User: What is the target?

Advisor: It is CG405_02295, a UPF0102 family protein from Bifidobacteriaceae.

User: Here is its sequence: MTYKQNEYYTDDVGLKEEILNRIAEIEVELCDFSIPNKTIGNLGEEYASLKLILKNWILLDRNWHSRFGELDVVMMDPFGRIVFIEVKTRRSVRFGTPLEAVTNEKCLKTHKAGFKWLDEHNFFKHRKIRFDVVSILISKDKNIQLRHILGAF

And here is the starting 71-residue minibinder: MYAPKNEKEAKKLAELLKEADKLIKKMVKKLKKEGASEEEIERVIEKINDAYVRIYKKLVKEEEEEEEEEQ

Folding the sequences together gives this model.
Amino acid sequence: MTYKQNEYYTDDVGLKEEILNRIAEIEVELCDFSIPNKTIGNLGEEYASLKLILKNWILLDRNWHSRFGELDVVMMDPFGRIVFIEVKTRRSVRFGTPLEAVTNEKCLKTHKAGFKWLDEHNFFKHRKIRFDVVSILISKDKNIQLRHILGAF
Amino acid sequence: MYAPKNEKEAKKLAELLKEADKLIKKMVKKLKKEGASEEEIERVIEKINDAYVRIYKKLVKEEEEEEEEEQ
Repeated sequence: MTYKQNEYYTDDVGLKEEILNRIAEIEVELCDFSIPNKTIGNLGEEYASLKLILKNWILLDRNWHSRFGELDVVMMDPFGRIVFIEVKTRRSVRFGTPLEAVTNEKCLKTHKAGFKWLDEHNFFKHRKIRFDVVSILISKDKNIQLRHILGAF
Repeated sequence: MYAPKNEKEAKKLAELLKEADKLIKKMVKKLKKEGASEEEIERVIEKINDAYVRIYKKLVKEEEEEEEEEQ
């Protein structure tokens, strides 16, 4: 689903209903294990973004790339902070993750990408920043667990 | 969903948030002097930022409607 403002109501009630409907659609897709894992990553990022928009966060950017690293989601929280969010979407409780073993290296790449993003969006340069993780775990029981870890790195 | 579509929109959001910061600083100082709880202070900050974000969204929508009418 693309983020096109022209297709949505601008009052809070109508927009909230559109977001909830899209979330429900994504939940169906995340639980459909015939959909390739590559696709669920993008769905997970959209899912996390929509859940936070319901909490009055503002989406600023997605899938931003630099030569130092990439940013999954960039948002503004209700306190005016710029928050760089890494979204991890996984199916099955069997996912132990070797990626956690190299977290410090990933942290450095993400921090460099975040500071580069701020450099290119200099009008935000005085905002406080934070780096978060959103973990989305989808079980075969069609159970979706979302954990938002503030300041995770 | 409400990602700024271009640099102009992102700059407008940043400018509005700078104005929100000025009001927030004044209100937090007043609330602390009055002995407000941390939760009350946080709620006021959220309300102020939300108000400015709503102004931003309204301005962006009005500009889009004007551009569509000119076409």

Where does it sit?

Advisor: Its two helices and N-terminal loop lie across a surface that includes target strand residues I58 to D61, the P78/F79 loop, and the stretch from H121 to R127. Every structure and outcome here is a computed estimate, not a measurement.

User: Does L17Y+E46A damage binding?

Advisor: It does; predicted binding suffers badly. In the starting design, L17 in the first helix rests on target M76, and E46 in the second on target P78 and F79. The mutant has no reliable pose, and neither edit can be blamed separately.

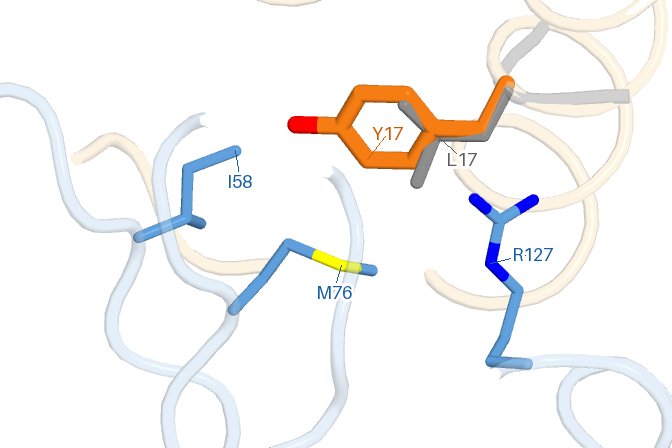
L17Y overlaid on the earlier pose near target I58, M76 and R127, with the old side chain gray, the new one orange and target residues blue. Throughout, dashed lines are the polar contacts of just the one model drawn; the text counts only contacts that most of the models share.

User: Does E46W+K61T outperform the working design?

Advisor: No, it is predicted to underperform, with an uncertain placement. Tryptophan may be too bulky against target P78 and F79. Binder K61, in the second helix, has no lasting contact to lose, but its edit could still contribute.

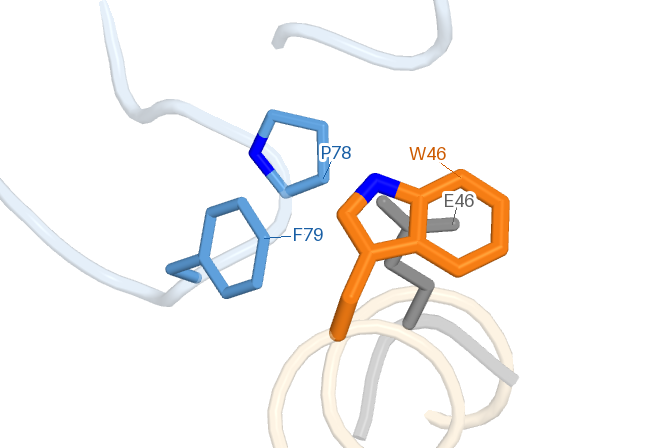
E46W beside target P78 and F79.

User: With E46K+K61R, should we expect improvement?

Advisor: No, expect no meaningful change. Binder K46 still lies against target P78 and F79, and R61 only grazes target Y8 and D11, while the salt bridge from binder R54 to target D12 disappears. Position 46 apparently tolerates either charge.

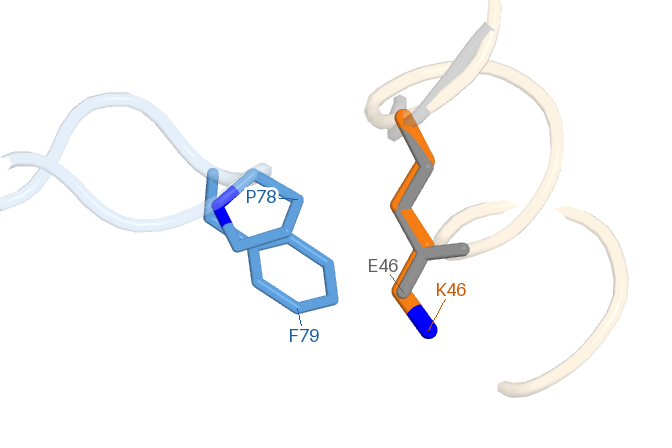
E46K beside target P78 and F79.

User: How does Y2N+E7Y compare in affinity?

Advisor: It is predicted to fall far short. Binder Y2, in the N-terminal loop, normally touches target L15, and binder E7, in the first helix, touches target F123. Polar asparagine may suit the leucine poorly, but no dependable pose emerges to test that idea.

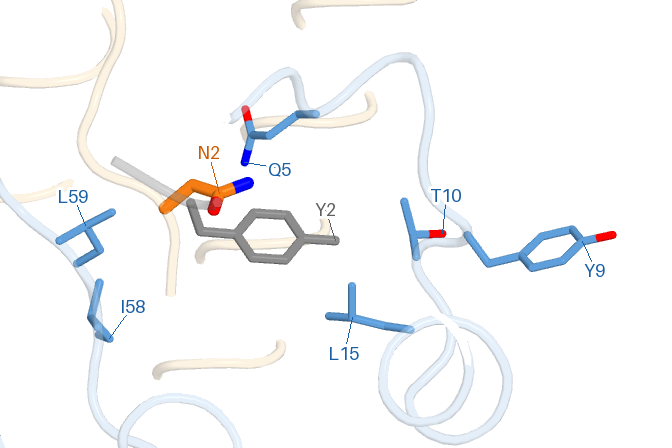
Y2N overlaid on the earlier pose near target Y9, L15 and L59.

User: Before I order Y2L+A10K, does it hurt binding?

Advisor: No, it is predicted to help, and it becomes the working design. The pose shifts, with binder L2 settling against target I19 and I53. Where A10 in the first helix simply touches target F123, K10 adds a salt bridge to target D61, plus packing and a hydrogen bond with target H121. Binder E7 trades its F123 contact for a hydrogen bond to that histidine. Both edits look chemically suitable, so the credit stays joint.

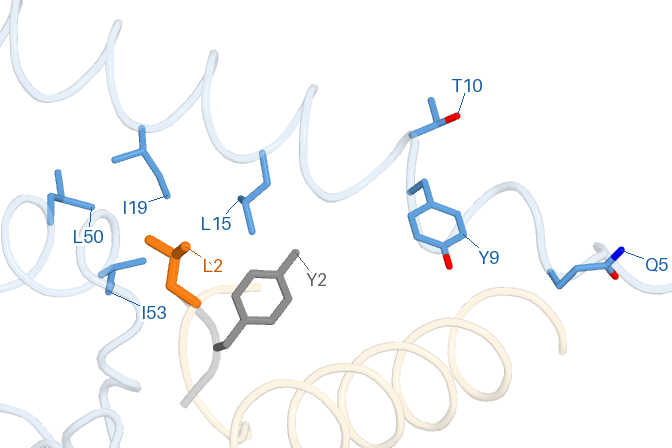
Y2L near target L15, I19 and I53.

User: Does E7F raise, lower or preserve binding?

Advisor: It lowers predicted binding sharply, leaving no trustworthy pose. Phenylalanine cannot make the glutamate's hydrogen bond to target H121, which suggests that this polar contact matters, although the ring's bulk could also interfere.

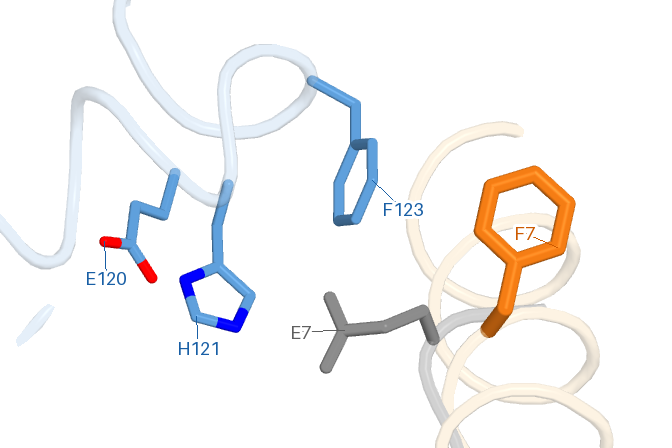
E7F overlaid on the earlier pose near target E120, H121 and F123.

User: Is K11Y+K58H damaging?

Advisor: Yes, severely, by the prediction. Binder K11 in the first helix leans on target F123, while K58 in the second has no consistent partner. A rigid ring may fit less well than flexible lysine, but the mutant's placement is too doubtful to say.

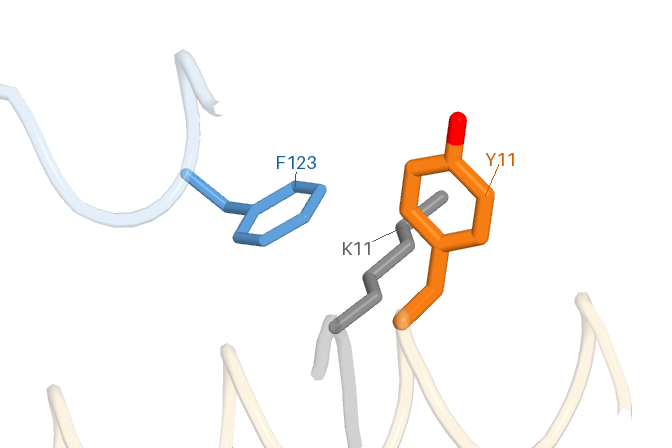
K11Y overlaid on the earlier pose beside target F123.

User: Is it fair to say E7A+E46R beats the working design?

Advisor: No, it is predicted to do much worse, without a settled pose. Alanine cannot hydrogen-bond to target H121, and arginine changes the contact with target P78 and F79. Since lysine is tolerated at binder position 46, losing E7 is the likelier cause, though unproven.

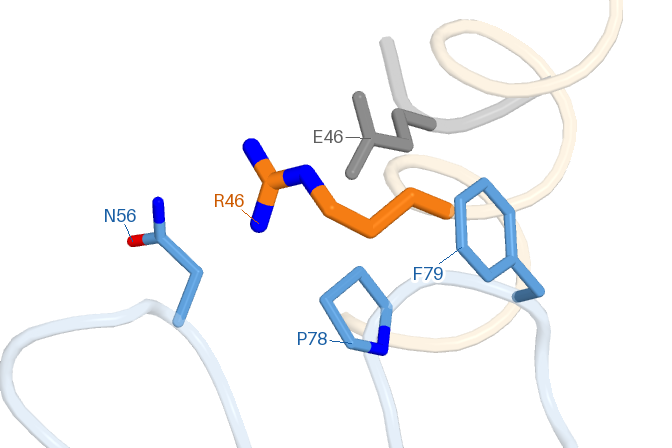
E46R near target N56, P78 and F79.

User: Would L17R+V53M improve the binder?

Advisor: No, expect a steep decline. Binder L17 meets target M76, and V53 in the second helix meets target I58. Adding charge to one nonpolar contact and length to the other could disrupt either, and the mutant finds no convincing placement.

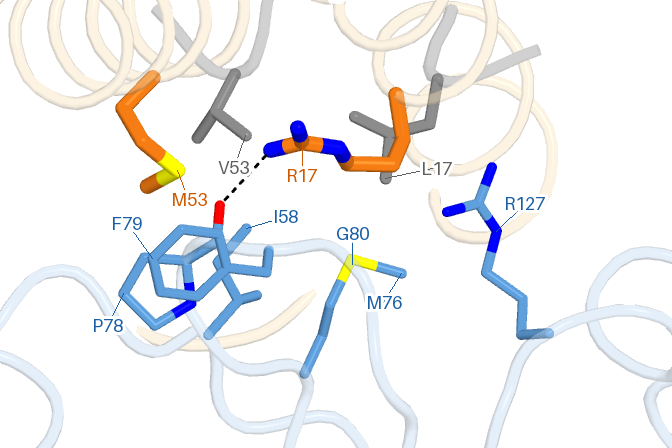
L17R+V53M near target I58, M76, P78 and R127.

User: How does D21E measure up?

Advisor: It falls far below the working design in predicted affinity. Binder D21, in the first helix, forms a salt bridge with target R127. Glutamate keeps the charge and adds just one carbon, yet the pose becomes unreliable, suggesting that the acid's exact reach matters.

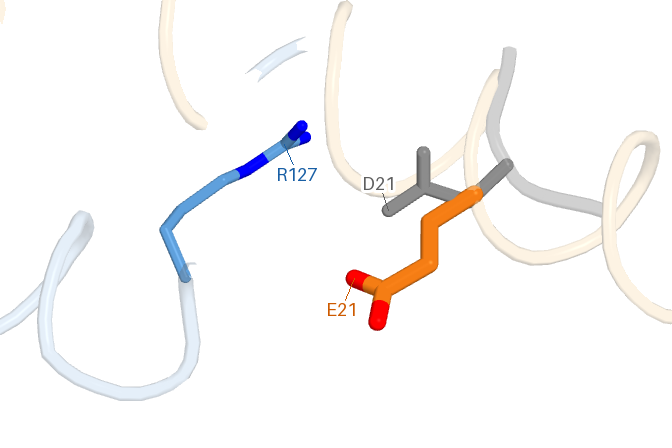
D21E beside target R127.

User: Would L2A+K11E hurt?

Advisor: Yes, predicted binding drops heavily. Alanine removes most of the binder side chain that meets target I19 and I53, while glutamate reverses the charge beside target F123. Either could explain why no clear pose remains.

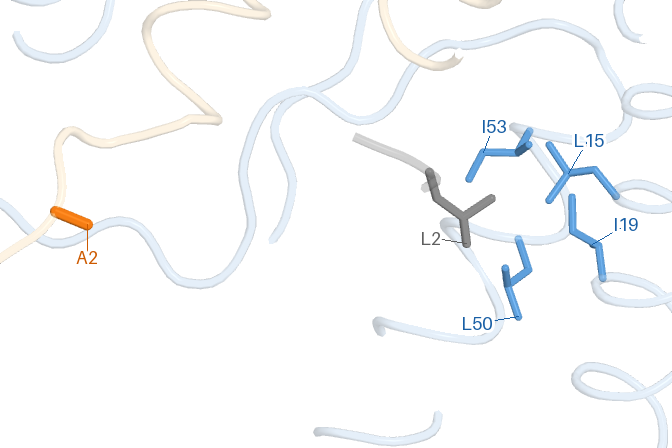
L2A overlaid on the earlier pose near target L15, I19 and I53.

User: Which way does E46L move binding?

Advisor: It raises predicted binding greatly, and the edit joins the working design. Binder L46 touches the same target P78 and F79, and binder K10 gains contact with target F124. A medium-sized hydrocarbon probably suits those nonpolar rings better than a charged side chain does. This time the edit stands alone, so the gain is its own.

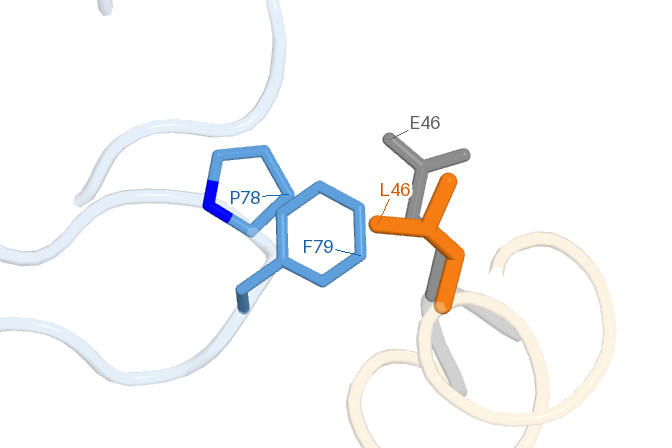
E46L beside target P78 and F79.

User: Does K18D+E62K harm binding?

Advisor: It doesn't; predicted binding improves, and both edits are kept. Binder K18, in the first helix, only brushes target F123 and R127, whereas D18 hydrogen-bonds to target H126 and forms a salt bridge with R127. The backbone of binder L17 also gains a hydrogen bond to that arginine, though binder E7 now sits near the like-charged target D61. Putting an acid beside arginine plausibly explains the gain. Position 62, in the second helix, has no stable contact either way, but its contribution is not separated.

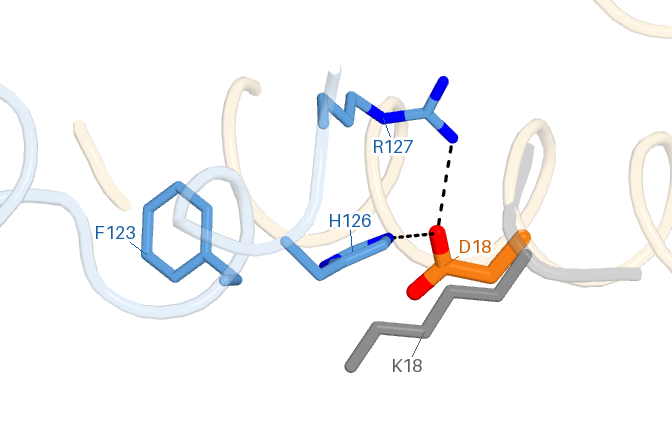
K18D near target F123, H126 and R127.

User: Does V44A outperform that design?

Advisor: No, predicted performance is on par, so it is not kept. Neither valine nor alanine at this second-helix position holds a contact with the target. The close approach of binder E7 to target D61 disappears, without evident benefit.

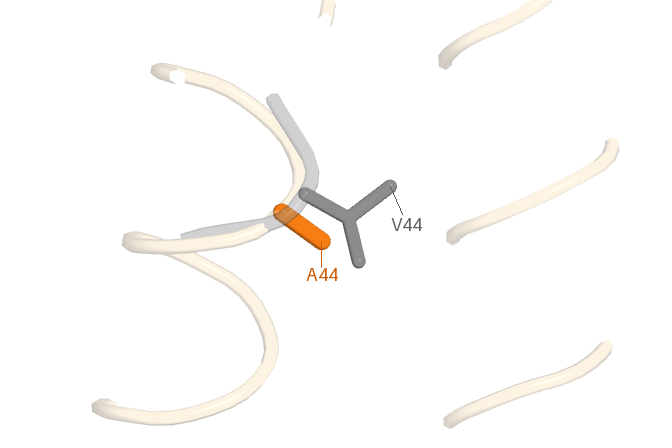
V44A, with no target residue close enough to draw.

User: Should we expect a gain from K22A?

Advisor: No, expect essentially the same binding, and the working design stays. This first-helix position has no persistent target contact before or after, so removing its charge presumably costs little.

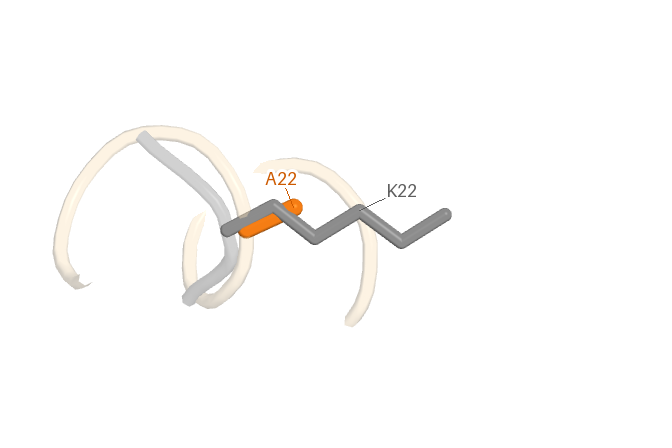
K22A, with no target residue near enough to show.

User: Where does L17F+V60S stand in affinity?

Advisor: It is predicted to be far weaker, with no credible pose. Binder L17 packs against target M76 and hydrogen-bonds to target R127 through its backbone, while V60 in the second helix has no regular target contact. A ring at 17 may crowd the site, or serine may weaken the helix. Tyrosine, arginine and phenylalanine at 17 all accompany large losses, but each comes with another edit.

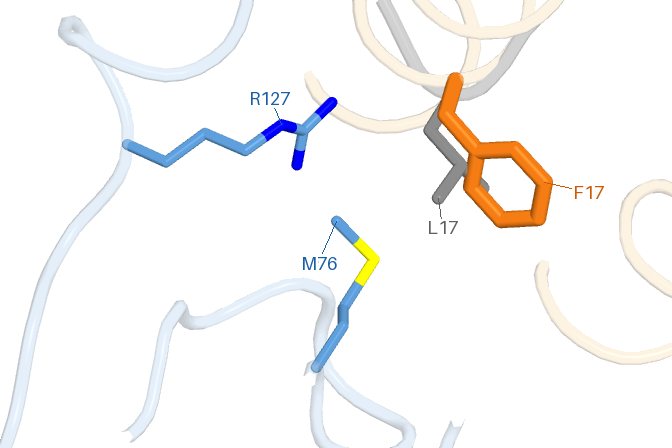
L17F overlaid on the earlier pose near target M76 and R127.

User: Which design comes out best overall?

Advisor: The one carrying Y2L+A10K+K18D+E46L+E62K, which has a confidently modelled interface and is predicted to bind far better than the start.

Its sequence is: MLAPKNEKEKKKLAELLDEADKLIKKMVKKLKKEGASEEEIERVILKINDAYVRIYKKLVKKEEEEEEEEQ

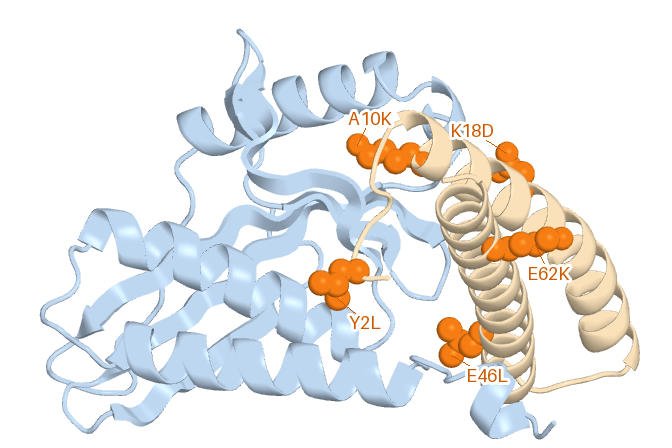
The final complex, with the target pale blue, the binder pale orange and the side chains that differ from the start as orange spheres.

User: What does this target want from a binder?

Advisor: The predictions favor moderately sized nonpolar side chains on its hydrophobic patches. The clearest case is leucine at binder position 46, against target P78 and F79. Binder L2 likewise covers target L15, I19 and I53, binder L17 meets target M76, and binder V53 meets target I58.

They also favor well-placed polar partners. Binder K10 pairs with target D61 and joins binder E7 in hydrogen-bonding to target H121, while binder K10, K11 and A14 pack against target F123. Aspartates at binder positions 18 and 21 engage target R127.

They argue against phenylalanine at binder position 7 and against lengthening D21 to glutamate. Less certainly, because the edits are paired, they discourage rings or charge at 17, replacing K11, small residues at 2 and tryptophan at 46. Alanine at 22 or 44, outside the interface, makes little predicted difference.